An isoleucine on a β-strand marked this site on ribonuclease P protein component 4 from Candidatus Methanoliparales. Other hydrophobic residues lay nearby, alongside helices rich in charged side chains. The binder was a nanobody, numbered sequentially along its chain rather than by an antibody scheme.

Target: MRREKILRRDMAKERIGILFKMAEKTFDESPKMSDHYIGIARKISMRYNVRFDKEQRRRICHRCYSFLVPGANCRVRIGGKHVTVSCLNCGGCMRYQYNTRRI

Starting nanobody: QVQLQESGGGLVQAGDSLRLSCAASGRTSSIKRMGWFRQAPGKEREFVAASGRTTLYTDSVKGRFTISRNNAKNTVYLQMNSLKPEDTAVYYCVARDYSYQLLFPFEGEVDYWGQGTQVTVSS

Here is the predicted structure of the unmutated complex.
Amino acid sequence: MRREKILRRDMAKERIGILFKMAEKTFDESPKMSDHYIGIARKISMRYNVRFDKEQRRRICHRCYSFLVPGANCRVRIGGKHVTVSCLNCGGCMRYQYNTRRI
Amino acid sequence: QVQLQESGGGLVQAGDSLRLSCAASGRTSSIKRMGWFRQAPGKEREFVAASGRTTLYTDSVKGRFTISRNNAKNTVYLQMNSLKPEDTAVYYCVARDYSYQLLFPFEGEVDYWGQGTQVTVSS
Repeated sequence: MRREKILRRDMAKERIGILFKMAEKTFDESPKMSDHYIGIARKISMRYNVRFDKEQRRRICHRCYSFLVPGANCRVRIGGKHVTVSCLNCGGCMRYQYNTRRI
Repeated sequence: QVQLQESGGGLVQAGDSLRLSCAASGRTSSIKRMGWFRQAPGKEREFVAASGRTTLYTDSVKGRFTISRNNAKNTVYLQMNSLKPEDTAVYYCVARDYSYQLLFPFEGEVDYWGQGTQVTVSS
């Protein structure tokens, strides 16, 4: 039982990763399909209790859950020790600190 | 494996221009993003610029630095104009294996680092 739960979580992480890659690939042809793939990834995350990693979380708007592509549906500003991502779909704003005291 | 080799660093005076180059070799077909970080003495590494669907620049270099990429040669360039003493740093070429475009500015999202090239700007 515990071994099977770990295996299901590992498979869920892999499926989520594939869905993010598919969202990137399809964005130019269908941003709605990219958002659909993210929707599926979110359902897998909730069902198997598997969190997105930091990079994956940064690729989605935390307000409207659009898949974010700089230069298309979001703006990225890099100043000081902060990265600010502004979603152009909903106006949501995400601010990230990139303090890299350790490599 | 991908290897990155920087060139074009040196000692220049304030107001001068300098062009950095970085050639990628090895399994380069998977490289989706290339860019530059820098590290000034006694400071943390900081993002400078990245190529991709759109170019990204840190605010302190906007309007002065221009990144460009030759995909056929797997080479990225950093044209640095109006150099200031504050630009003195080791400049690292960086590359990313993934197709994701967002948030390349984070060190944790860099897959490959060059050895660095010294740029020194004196007044």

All structures and effects here came from a prediction model, and real binding may differ.

At the start, the nanobody's CDR2 lay against target I78 and the loop around P70, while CDR3 reached across E55, R58 and R59 to V83, Y96 and Y98. Each round was built on the running best and compared with it. In the contacts below, the nanobody residue is named before its target partners.

## Round 1

L102M/E107Q, both in CDR3, was expected to leave affinity about unchanged. L102 had packed against R59 and P70, and methionine kept only the R59 contact. E107 had no steady partner, and glutamine merely grazed N99. The starting design remained the running best.

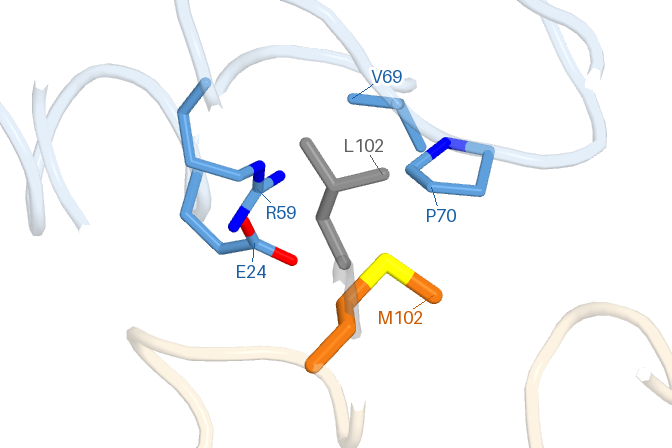
L102M near target E24, R59, V69 and P70, with the old binder laid onto the new pose (old side chain gray, new orange, target residues blue). Only one of the repeated predictions is pictured each time, with dashes for its possible hydrogen bonds; the discussion ignores those that don't recur across predictions.

## Round 2

R53G in CDR2 was expected to reduce affinity and was dropped. The arginine had formed a salt bridge with D28 and rested on V69, whereas glycine held no steady contact. F106 also lost Y98. A long, positive side chain seemed to suit this spot.

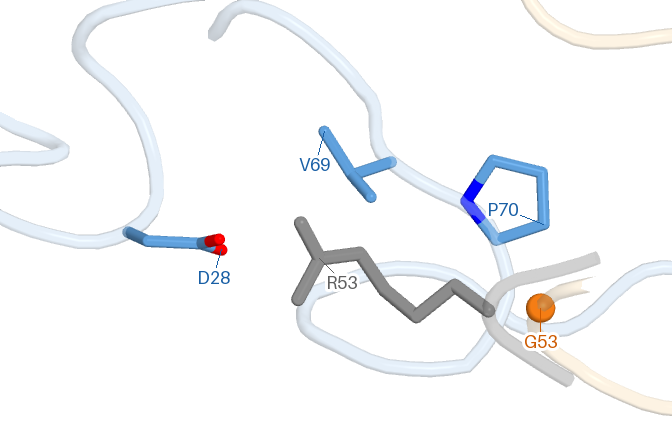
R53G with target D28, V69 and P70.

## Round 3

For S99K/F106Y in CDR3, the expectation was a large reduction in affinity. S99 had only brushed E24, but F106 had nestled among R58, V83, Y96 and Y98. An added hydroxyl may fit poorly there, though the variant could not be placed reliably and either substitution could have been responsible. Neither was kept.

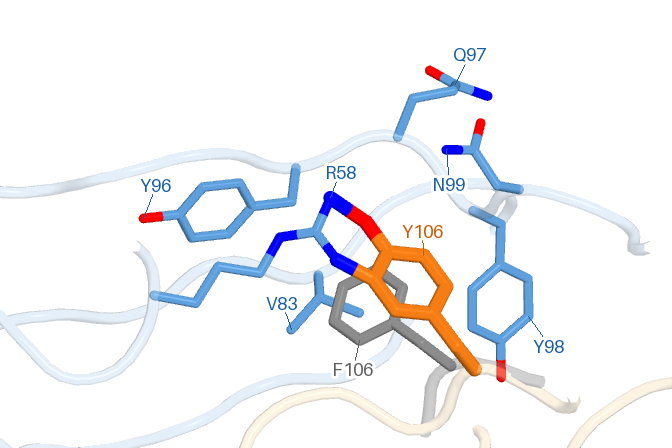
F106Y with target R58, V83 and Y96 through N99.

## Round 4

R53M was expected to reduce affinity sharply and was discarded. No dependable binding mode emerged. Methionine is long but uncharged, so, like glycine, it could not replace the salt bridge to D28. The contacts did not explain why it fared worse than glycine.

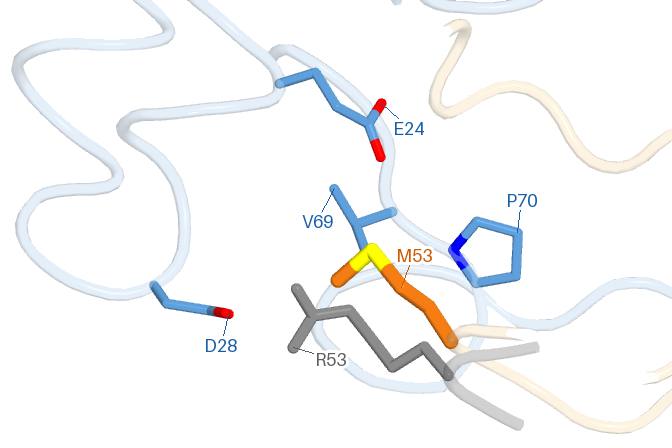
R53M laid onto the earlier pose, with target E24, D28, V69 and P70.

## Round 5

A large drop in affinity was expected from R96H/E107S in CDR3, so the starting design stayed. The shorter, mostly neutral histidine lost R96's salt bridge with E55, the likeliest cause. S107 only skimmed N99 and T100. Framework E44 gained a salt bridge with R101, evidently without compensating.

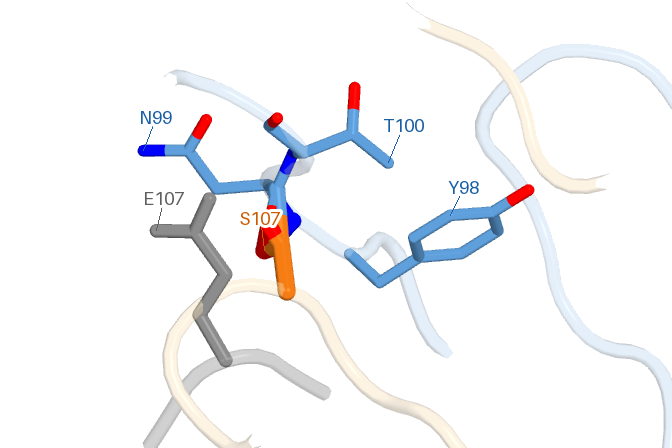
E107S with target Y98, N99 and T100.

## Round 6

T58Q/L102G, spanning CDR2 and CDR3, was expected to enhance affinity and became the running best. Q58 still packed on I78, but its hydrogen bond went to the backbone of G80 instead of I78. Glycine gave up the leucine's packing on R59 and P70, and the pose shifted. Q101's backbone now bonded to R59, L103 leaned on R59 and framework F47 met Y98, while P105 lost I78 and F106 lost R58 and V83. Glycine's flexibility may have let CDR3 resettle, but neither substitution was tested alone.

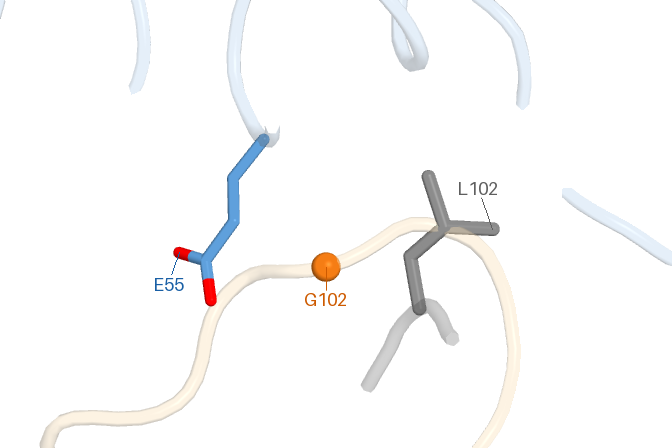
L102G beside target E55, with the old binder laid onto the new pose.

## Round 7

D59H in CDR2 was expected to reduce affinity greatly and was not kept. Histidine preserved the backbone hydrogen bond with I78 but lost the salt bridge with R77 and the packing on I78 and G79. The pose moved, suggesting that the charge pair had helped hold this particular arrangement.

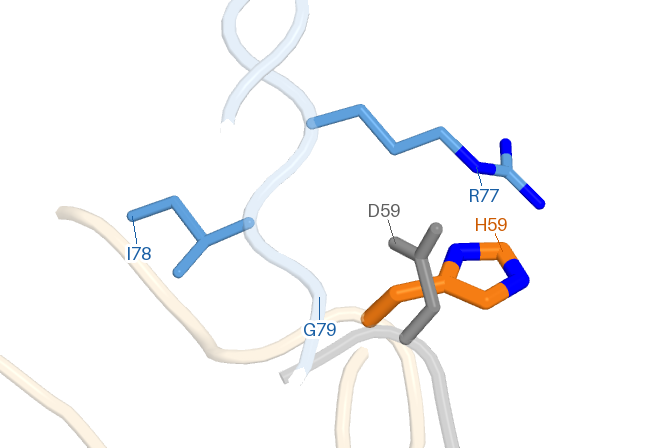
D59H with target R77, I78 and G79.

## Round 8

With L56Y/E109L, affinity was expected to fall steeply, and the pair was dropped. In CDR2, tyrosine extended the leucine's contact with V76 to P70 and I78. In CDR3, E109 had only grazed R102, and leucine found no steady partner. These contacts did not account for the decline.

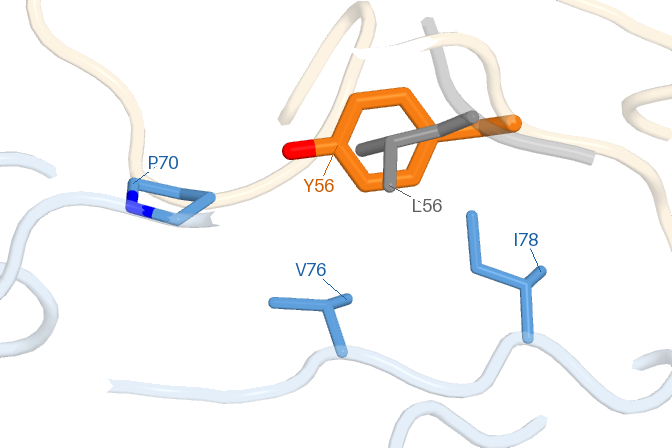
L56Y with target P70, V76 and I78.

## Round 9

P105V/G108D in CDR3 was expected to enhance affinity, making it the new running best. Valine traded the proline's backbone hydrogen bond to Y98 for hydrophobic packing on I78 and V83. Where glycine had no steady contact, D108 formed a salt bridge with R58. The pose shifted, bringing F106 against R58, V83 and Y96, while F47 left Y98 and L103 left L68 and V85. Both new side chains suited their partners, and their contributions could not be separated.

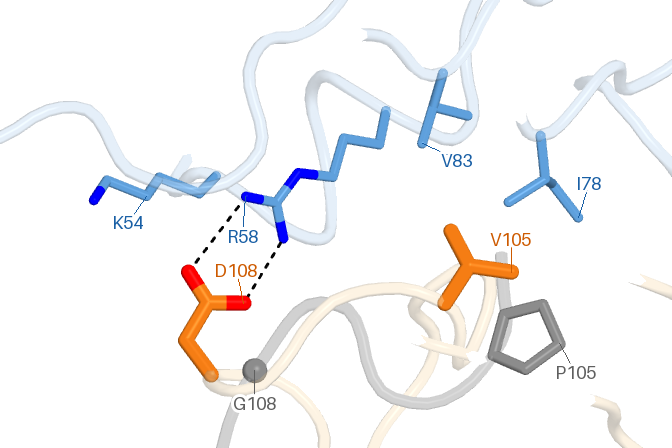
P105V/G108D with target K54, R58, I78 and V83.

## Round 10

The single CDR3 substitution Q101K was expected to enhance affinity and was carried forward. Glutamine had lain against F20 and K21, its backbone bonded to R59. Lysine instead formed a salt bridge with D53 and packed along E55 and Q56, an acidic patch that probably favored its charge. Its neighbors took over the vacated contacts, Y100 at F20 and K21 and the S99 backbone at R59, although L103 lost R59 and P70.

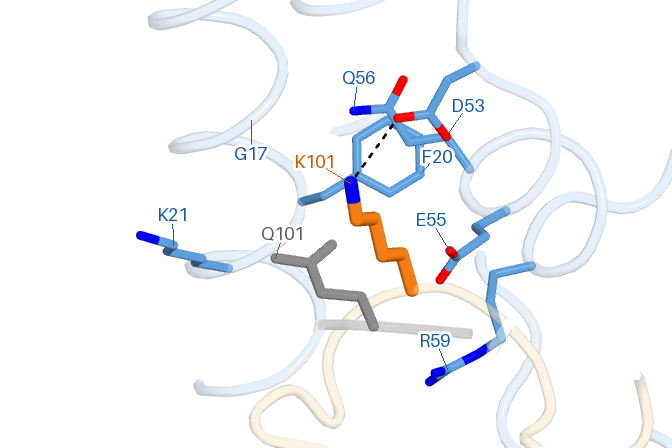
Q101K with target F20, K21, D53, E55, Q56 and R59.

## Round 11

Reduced affinity was expected for S99D/G102A in CDR3, and it was set aside. D99 lost the serine's backbone hydrogen bond to R59. A102 touched E55 but lacked the glycine's backbone bonds to E55 and R59, and D108 lost a salt bridge with K54. Even a methyl group may disturb this stretch, though the aspartate could equally have done so.

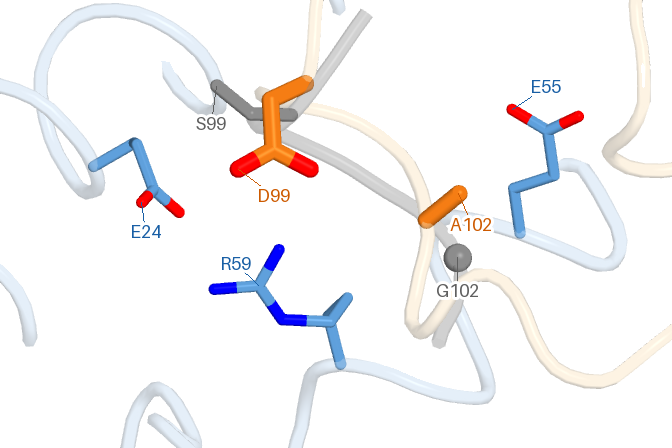
S99D/G102A with target E24, E55 and R59.

## Round 12

Y100K/L103I in CDR3 was expected to reduce affinity markedly and was not retained. The tyrosine ring had covered F20, K21 and E24, whereas lysine only brushed E55. I103 kept the leucine's R58 contact and added P70. The R96 salt bridge and hydrogen bonds from T54 and S99 also disappeared. Losing the ring seemed the more likely cause.

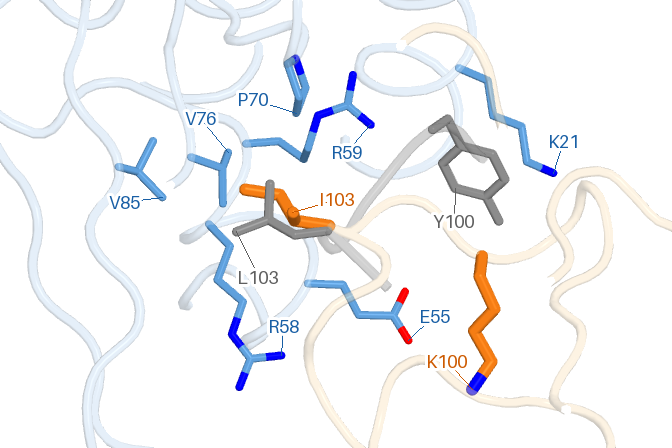
Y100K/L103I with target K21, E55, R58, R59, P70, V76 and V85.

## Round 13

Y57F in CDR2 was expected to make little difference to affinity. Both rings only skimmed I78, so the hydroxyl appeared to contribute little. The running best kept its tyrosine.

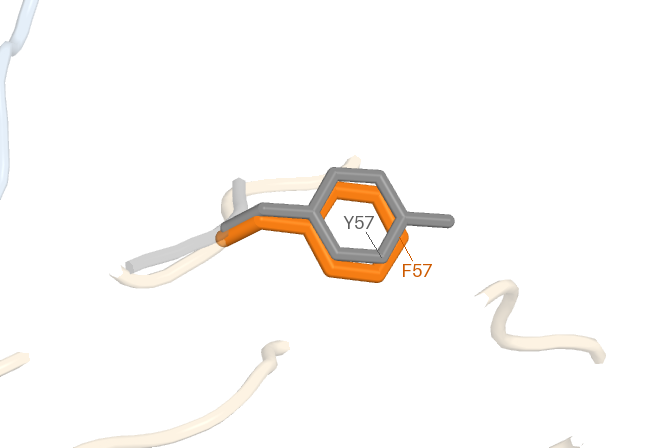
Y57F, with no target residue close enough to draw.

## Round 14

Restoring two starting residues with Q58T/K101Q was expected to reduce affinity, so Q58 and K101 stayed. T58 regained its hydrogen bond to the I78 backbone. Q101 bonded to R59 through its backbone but gave up the D53 salt bridge, and Y100 lost K21 and E24. This largely reversed round 10, again pointing to the lysine.

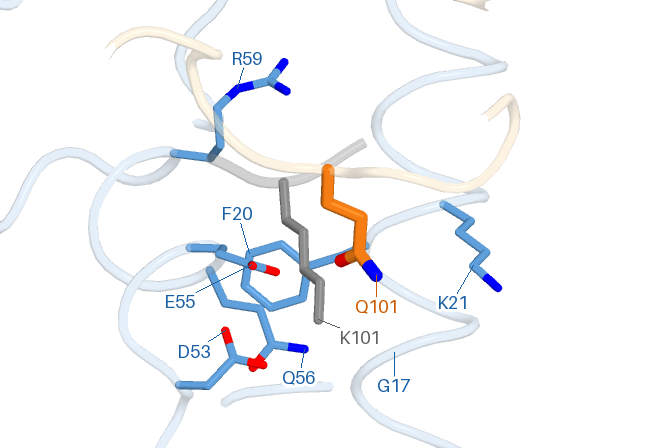
K101Q with target F20, K21, D53, E55, Q56 and R59.

## Round 15

No appreciable change in affinity was expected from D59F/Y100W, and it was not adopted. In CDR3, tryptophan covered F20, K21 and E24 as tyrosine had. In CDR2, F59 kept the backbone hydrogen bond with I78. D59 no longer paired with R77 in the running best, which may explain why replacing it was tolerated here, unlike in round 7.

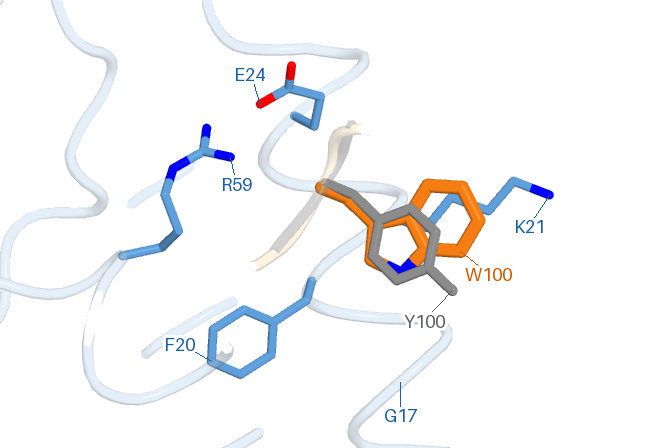
Y100W with target G17, F20, K21, E24 and R59.

## Round 16

Q58S/G102Y was expected to reduce affinity substantially and was discarded. In CDR2, the short serine kept only faint contact with I78. In CDR3, tyrosine hydrogen-bonded to E55 and packed on E55 and R59, but the glycine's backbone bonds were gone. K101 turned toward E24 and D28, and Y100 lost F20 and K21. The bulky ring may have displaced the loop, though its effect was not isolated.

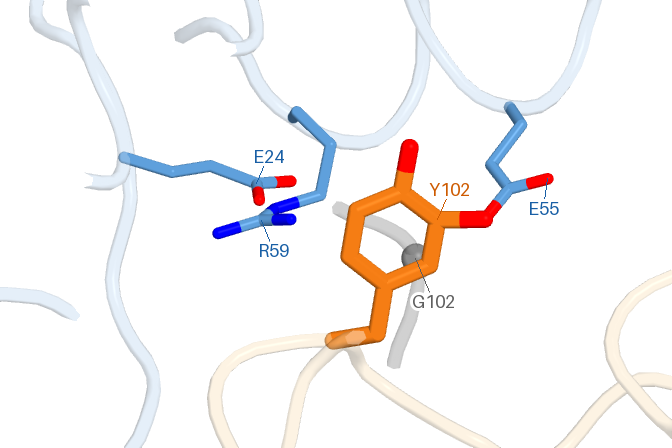
G102Y with target E24, E55 and R59, the old binder laid onto the new pose.

## What the predictions favor

The overall best came from round 10 and carried T58Q/Q101K/L102G/P105V/G108D. Its interface was modelled with confidence, and it was expected to have far higher affinity than the starting design.

Final nanobody: QVQLQESGGGLVQAGDSLRLSCAASGRTSSIKRMGWFRQAPGKEREFVAASGRTTLYQDSVKGRFTISRNNAKNTVYLQMNSLKPEDTAVYYCVARDYSYKGLFVFEDEVDYWGQGTQVTVSS

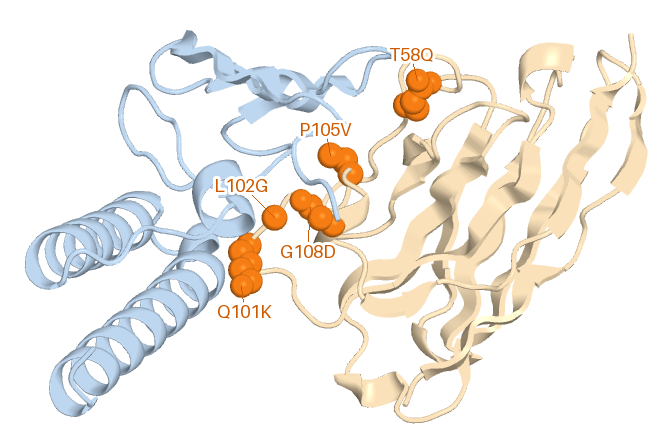
The final complex, with the target pale blue, the binder pale orange and substituted side chains as orange spheres.

The predictions favored long, positive nanobody side chains facing the target's acids: R53 at D28, K101 at D53 and, less directly tested, R96 at E55. An acidic D108 complemented target K54 and R58. Hydrophobic V105 and F106 covered the strand residues around target I78 and V83, and an aromatic ring at binder position 100 suited target F20 and K21. Backbone hydrogen bonds completed the fit, from S99 and G102 to target R59, G102 to E55, and D59 to I78.

The models argued against removing those positive charges, or removing D59's charge while it paired with target R77. Paired substitutions also cautioned against losing the ring at binder position 100, adding a hydroxyl to F106, or enlarging G102 once its backbone had bonded to the target.